# Substitutions in a minibinder against an NfeD-like protein

The target is an NfeD-like C-terminal domain-containing protein from a Chloroflexota bacterium. Every structure and effect described here comes from computer modelling, without experimental confirmation.

Target sequence: MLRQAESSESFSLQDMVGSTGRVSVAIPANKFGTVMISFAGASHNMTATADDEIAAGKQVKVVSVAGTNLVVTPTSVATNEGARSDA

Starting design, a 67-residue minibinder: SLSNMSAEELKKIQQILEKILQDLAKIIEAAKKSKKVSKKTVKILESINRALQDIKFPVFKAYIAAQ

Modelled complex:
């Protein structure tokens, strides 16, 4: 079973919807890139796609799941102090 | 061709690719933060990530079609 490396964690990709993070490797239009998403107290590197290209370093929010991949969108929300965000 | 592969085979390939991509992403982030790793090395790592994502994309599309 090739997927046993993460047996100590149990979550579905769908649980990550609404989480925010940052593009690690640029996402070209209509292709995959890499994002780092903050979820459940940890950082998760995940394959992601978006409607338009998103440069590395941009902040993103997970809006849905496509198979085993995240769909993300750019966010205008700055990290922490500049935004009104409730838990 | 990918269109002739079973959903189970395509799923296994995607799992392998995603594991490699997750590990590579950690390496790239560490390399970007390190002052000892050259920009040339980071670019090579990013090109490897690009190549793997370019492989994963059609594998994912074939998996969806085989479902």
């Amino acid at each position: 079973m090739l997927r046993q490396a993460e047996s100590s964690e149990s979550f579905s990709l769908q649980d990550m919807v609404g989480s925010t993070g940052r593009v690690s490797v640029a996402i070209p239009a209509n292709k995959f890139g890499t994002v780092m998403i903050s979820f459940a107290g940890a950082s998760h590197n995940m394959t992601a796609t978006a409607d338009d290209e998103i440069a590395a370093g941009k902040q993103v929010k997970v809006v849905s799941v496509a198979g085993t991949n995240l769909v993300v969108t750019p966010t205008s929300v700055a990290t922490n102090e500049g935004a009104r965000s409730d838990a | 061709s990918l269109s002739n592969m079973s959903a189970e085979e395509l799923k296994k390939i995607q799992q392998i690719l995603e594991k490699i991509l997750q590990d590579l992403a950690k390496i790239i982030e560490a390399a970007k933060k390190s002052k000892k790793v050259s920009k040339k090395t980071v670019k090579i790592l990013e090109s490897i990530n690009r190549a793997l994502q370019d492989i994963k994309f059609p594998v994912f599309k074939a998996y969806i079609a085989a479902q």

The binder rests two helices against the target. On helix 1, Glu18 and Gln22 hydrogen-bond to target strand residues Thr47 and Asn45, respectively. On helix 2, Arg50, Gln53, Lys56, Phe57 and Phe60 surround target Phe32, which lies in a loop. All substitutions are in the binder, and each mutant is made from, and compared with, the best design so far.

1. Does A51D/Q53N/F57I make a better or a worse binder? Prediction: A far worse one. Gln53 originally hydrogen-bonds to target Gly33 and Thr34, Phe57 covers target Asn30, Lys31 and Phe32, and Ala51 has no stable contact. The smaller side chains at 53 and 57 may fall short, but the mutant has no reliable pose to show this.

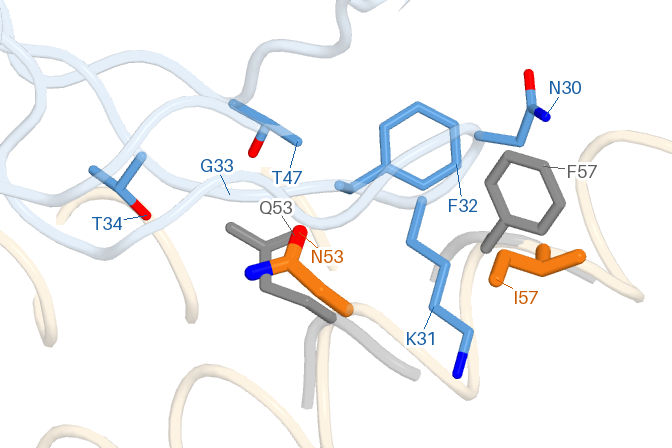
Q53N and F57I beside target Asn30 to Thr34 and Thr47, with old side chains gray, new ones orange and target residues blue. These views use one predicted model apiece and draw its polar contacts as dashes; a bond that most other predictions lack is treated as absent in the text.

2. Which direction does binding move with Q22Y/Q53E? Prediction: Sharply downward. Tyrosine replaces the glutamine bonded to the backbone of target Asn45, while glutamate at 53 adds charge and cannot donate hydrogen bonds as glutamine does. Either could explain why the placement becomes uncertain.

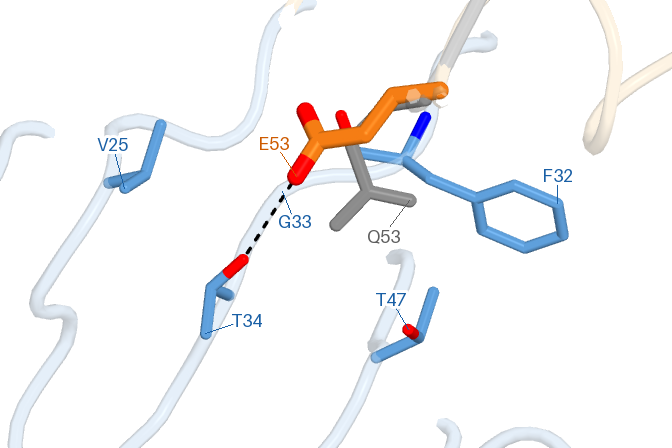
Q53E with target Val25, Phe32, Gly33, Thr34 and Thr47.

3. Does E18D/L21M/I28L retain less affinity than the best design so far? Prediction: Yes, much less. Aspartate may be too short to keep Glu18's bonds to target Thr47, while Leu21 and Ile28 only graze the target to begin with. No dependable pose emerges to separate the three.

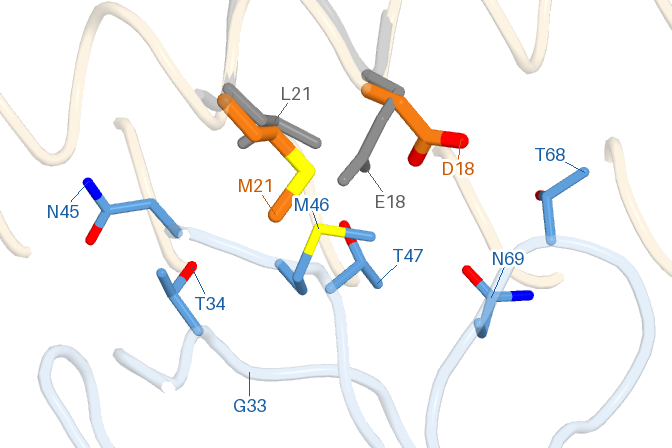
E18D and L21M, overlaid on the earlier pose, near target Asn45, Thr47 and Thr68.

4. Is a colleague right that Q14S/R50Y/F57H binds more poorly? Prediction: Yes, far more poorly. Gln14 only brushes target Thr68, but Arg50 bonds to the backbone of target Phe32, and Phe57 packs against that loop. Replacing the arginine and making the ring at 57 more polar might loosen this grip, though the new contacts cannot be resolved.

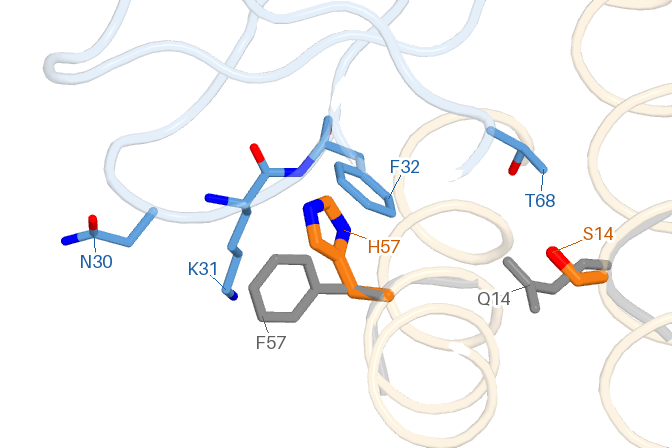
F57H and Q14S, overlaid on the earlier pose, with target Asn30, Lys31, Phe32 and Thr68.

5. Is Q14K bad news for binding? Prediction: Yes, very bad news. This lone substitution on helix 1 leaves the binder without a clear placement. A long, positive side chain may suit the area around target Thr68 poorly, since losing glutamine's faint contact hardly explains the drop.

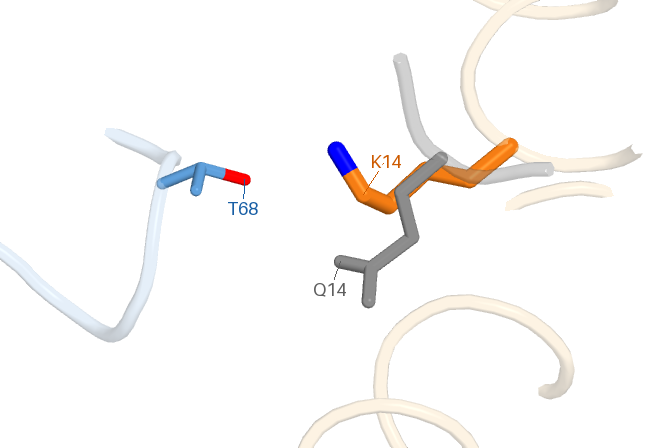
Q14K beside target Thr68.

6. Does Q22L/Q53N improve the binder or worsen it? Prediction: It worsens it greatly. Leucine's side chain cannot hydrogen-bond to target Asn45, and asparagine has less reach toward target Gly33 and Thr34 than glutamine. With the pose unresolved, neither can be singled out.

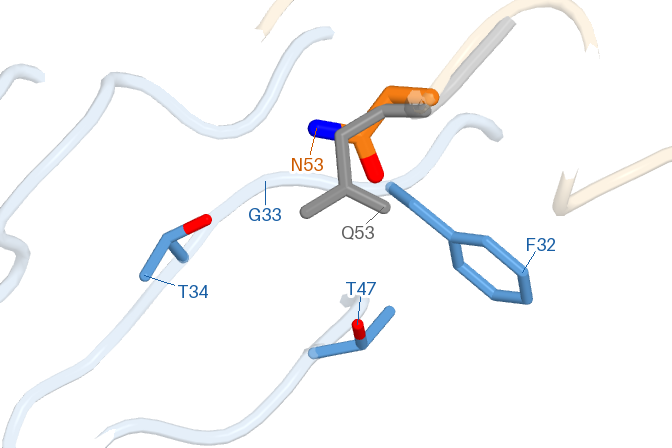
Q53N, overlaid on the earlier pose, with target Phe32, Gly33, Thr34 and Thr47.

7. Which way does L21M move binding? Prediction: Steeply downward, with no trustworthy pose. Leu21 makes only glancing contact with target Thr47, so contacts do not explain why another hydrophobic residue costs so much. This substitution alone could account for mutant 3.

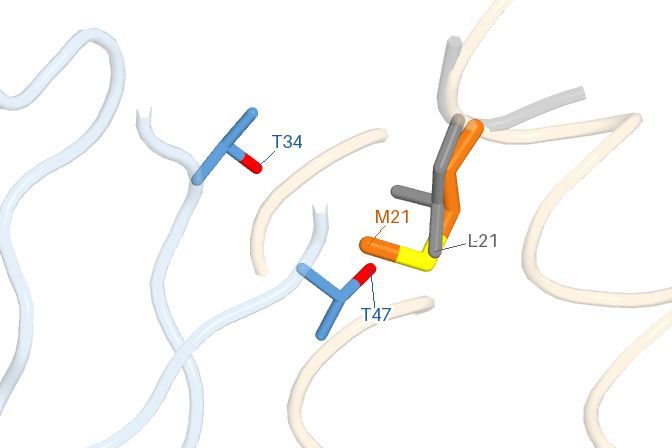
L21M near target Thr34 and Thr47.

8. Does K26R/K56R/F60L hold the target less tightly? Prediction: Yes, far less, and its placement is uncertain. Lys26 is peripheral, but Lys56 bonds to target Thr47 and Asn69, and Phe60 packs against target Phe32 and Ala66. Arginine's broader tip or the loss of the aromatic ring may spoil that fit.

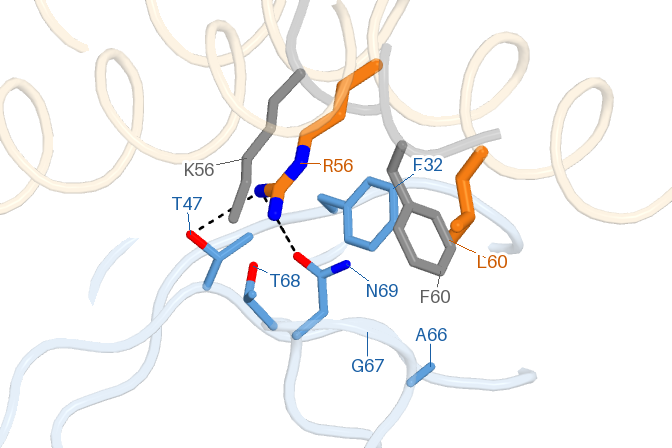
K56R and F60L with target Phe32, Thr47 and Ala66 to Asn69.

9. Is it true that A51D alone weakens binding? Prediction: Yes, severely. Ala51, on helix 2, has no lasting target contact, so contacts do not explain the loss of a reliable pose. The starting interface may simply be easy to unsettle.

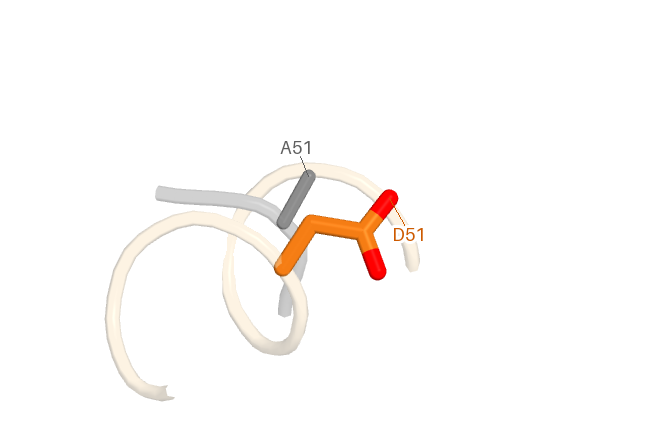
A51D, overlaid on the earlier pose, with no target residue close enough to draw.

10. Is L21A/Q22K/F57Y bad for binding? Prediction: Yes, very. It trims Leu21 near target Thr47, puts a charge in place of Gln22 at target Asn45, and adds a hydroxyl to the ring facing the target's Phe32 loop. No convincing pose shows which matters, and the starting design remains the best so far.

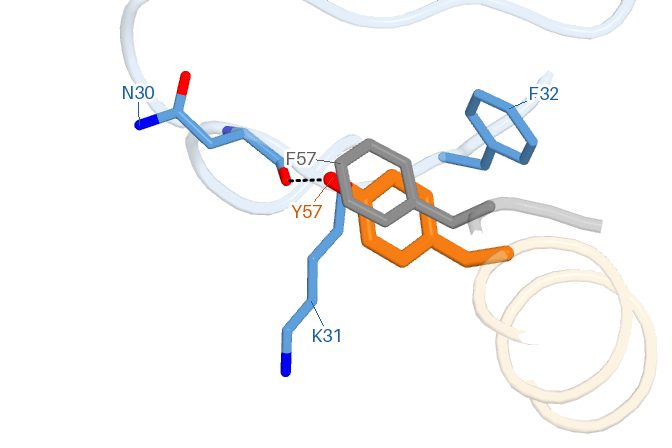
F57Y with target Asn30, Lys31 and Phe32.

11. Does Q15E/D23S/Q53L give a better or a worse binder? Prediction: A far better one, and all three substitutions are carried forward. Leu53 gives up glutamine's hydrogen bonds and its contact with target Thr47, packing instead against target Val25, Phe32, Gly33 and Thr34. Position 15 shifts its faint contact from target Leu2 to Thr68, and position 23 stays clear of the target. Binder Glu29 loses target Met36, and binder Asn49 loses target Val25 and Thr34. A hydrophobic side chain on this largely nonpolar patch is the likeliest source of the gain, although it is not tested alone.

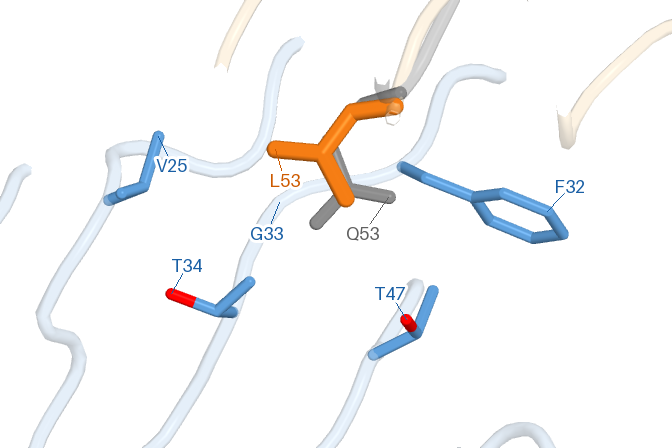
Q53L with target Val25, Phe32, Gly33, Thr34 and Thr47.

12. Which direction does binding take with Q14D/E18A/L53N? Prediction: Far downward, with no credible pose. Gln14 lightly touches target Thr68 and Asn69, and alanine removes Glu18's bonds to target Thr47. Asparagine puts a polar group on the patch Leu53 covers, a plausible cause that this mutant cannot isolate.

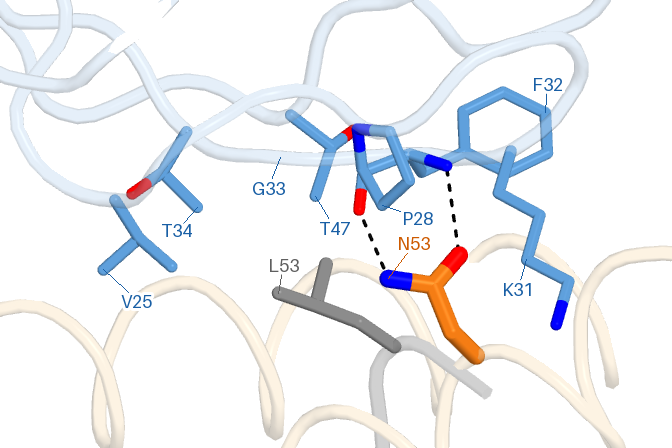
L53N with target residues including Val25, Phe32, Gly33 and Thr34.

13. Does A51D, made on the present design, retain less affinity? Prediction: No, about the same, and it is not kept. Neither alanine nor aspartate makes steady contact with the target. The contrast with mutant 9 suggests that a firmer interface tolerates a change that upsets a marginal one.

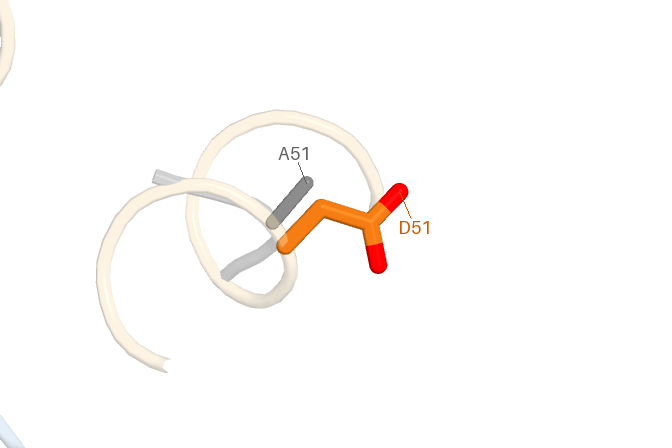
A51D, with no target residue within drawing range.

14. Is a colleague right that E18A/P58K binds more poorly? Prediction: No, it binds more strongly, and both substitutions are kept. Ala18 loses glutamate's bonds to target Thr47 and its packing on target Thr68, while position 58 has no stable target contact before or after. Removing a proline may steady helix 2, or those bonds may not repay the cost of stripping water from glutamate. The two effects cannot be separated.

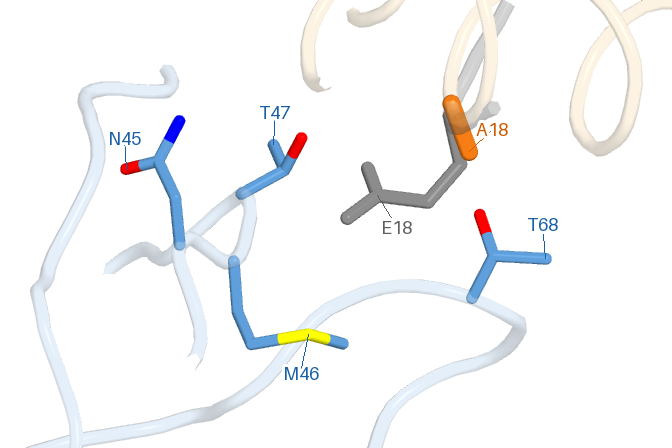
E18A with target Asn45, Met46, Thr47 and Thr68.

15. Is F57I bad news for binding? Prediction: Yes, by a wide margin. Ile57 still touches target Lys31 and Phe32 but loses Asn30, and binder Leu53 trades contact with target Val25 for Phe32. A broad, flat ring probably covers this loop better than a short, branched side chain.

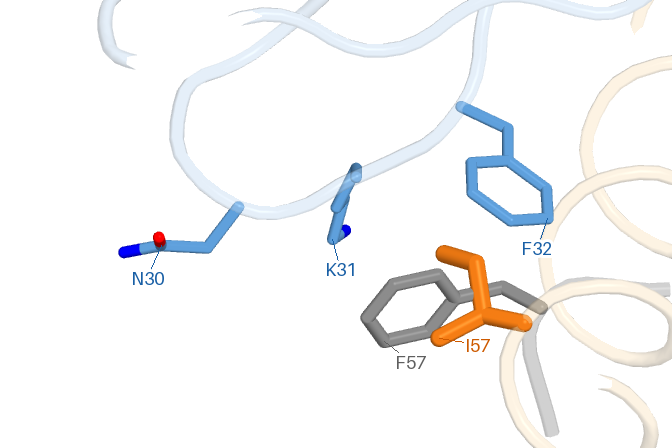
F57I with target Asn30, Lys31 and Phe32.

16. Does L21K/L53M/D54E make the binder better or worse? Prediction: Much worse, and its pose becomes uncertain. Leu21 skims target Asn45 and Thr47, Asp54 skims target Lys31, and Leu53 packs on target Val25, Gly33 and Thr34. Methionine's flexibility at 53 or the new charge at 21 could be responsible.

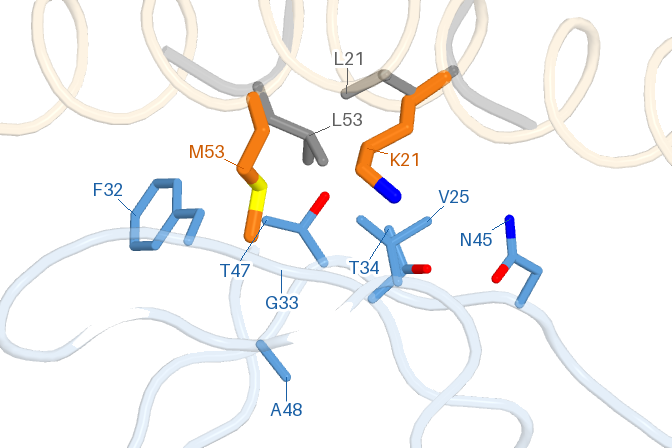
L53M and L21K, overlaid on the earlier pose, near target Val25, Gly33, Thr34, Asn45 and Thr47.

17. Which way does binding move with Q14D? Prediction: Upward, and the substitution is kept. Where glutamine only grazes target Thr68 and Asn69, Asp14 packs against Thr68 and hydrogen-bonds to its backbone and side chain. Binder Ala18 now packs on Thr68 too. A short carboxylate seems well suited to this loop's hydrogen-bond donors, consistent with lysine faring poorly here. Since Q14D and E18A both appear in improved designs, L53N becomes the main suspect in mutant 12.

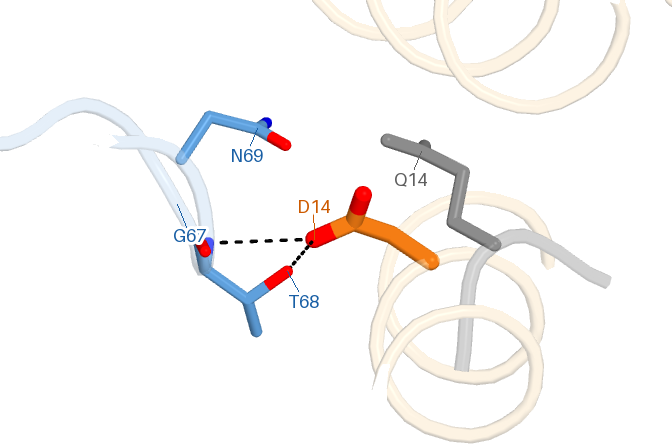
Q14D with target Gly67, Thr68 and Asn69.

The best design overall carries Q14D/Q15E/E18A/D23S/Q53L/P58K. It is predicted to bind far better than the starting design, with a confidently modelled interface.

Final design: SLSNMSAEELKKIDEILAKILQSLAKIIEAAKKSKKVSKKTVKILESINRALLDIKFKVFKAYIAAQ

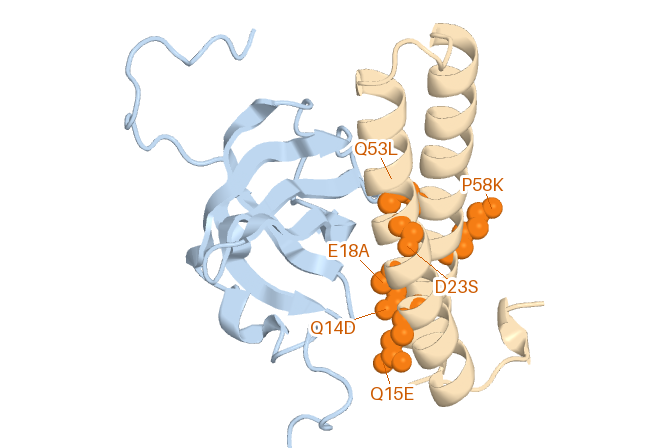
The final complex, with the target pale blue, the binder pale orange and the side chains that differ from the start as orange spheres.

For this target, the predictions favor a binder that surrounds target Phe32 and anchors to the Thr68 loop. On helix 2, they favor leucine at 53 against target Phe32, Gly33 and Thr34, and phenylalanine at 57 across target Asn30 to Phe32. Binder Phe60 packs on target Phe32 and Ala66, Arg50 bonds to the Phe32 backbone, and Lys56 bonds to target Thr68 and Asn69. These three are retained throughout, though never tested singly. On helix 1, the predictions favor aspartate at 14 and accept a small alanine at 18, both against target Thr68.

The clearest things to avoid are isoleucine at 57 and, at least in the starting design, lysine at 14 and methionine at 21. Asparagine, glutamate and methionine at 53 also appear only in mutants predicted to be far worse, but always alongside other substitutions.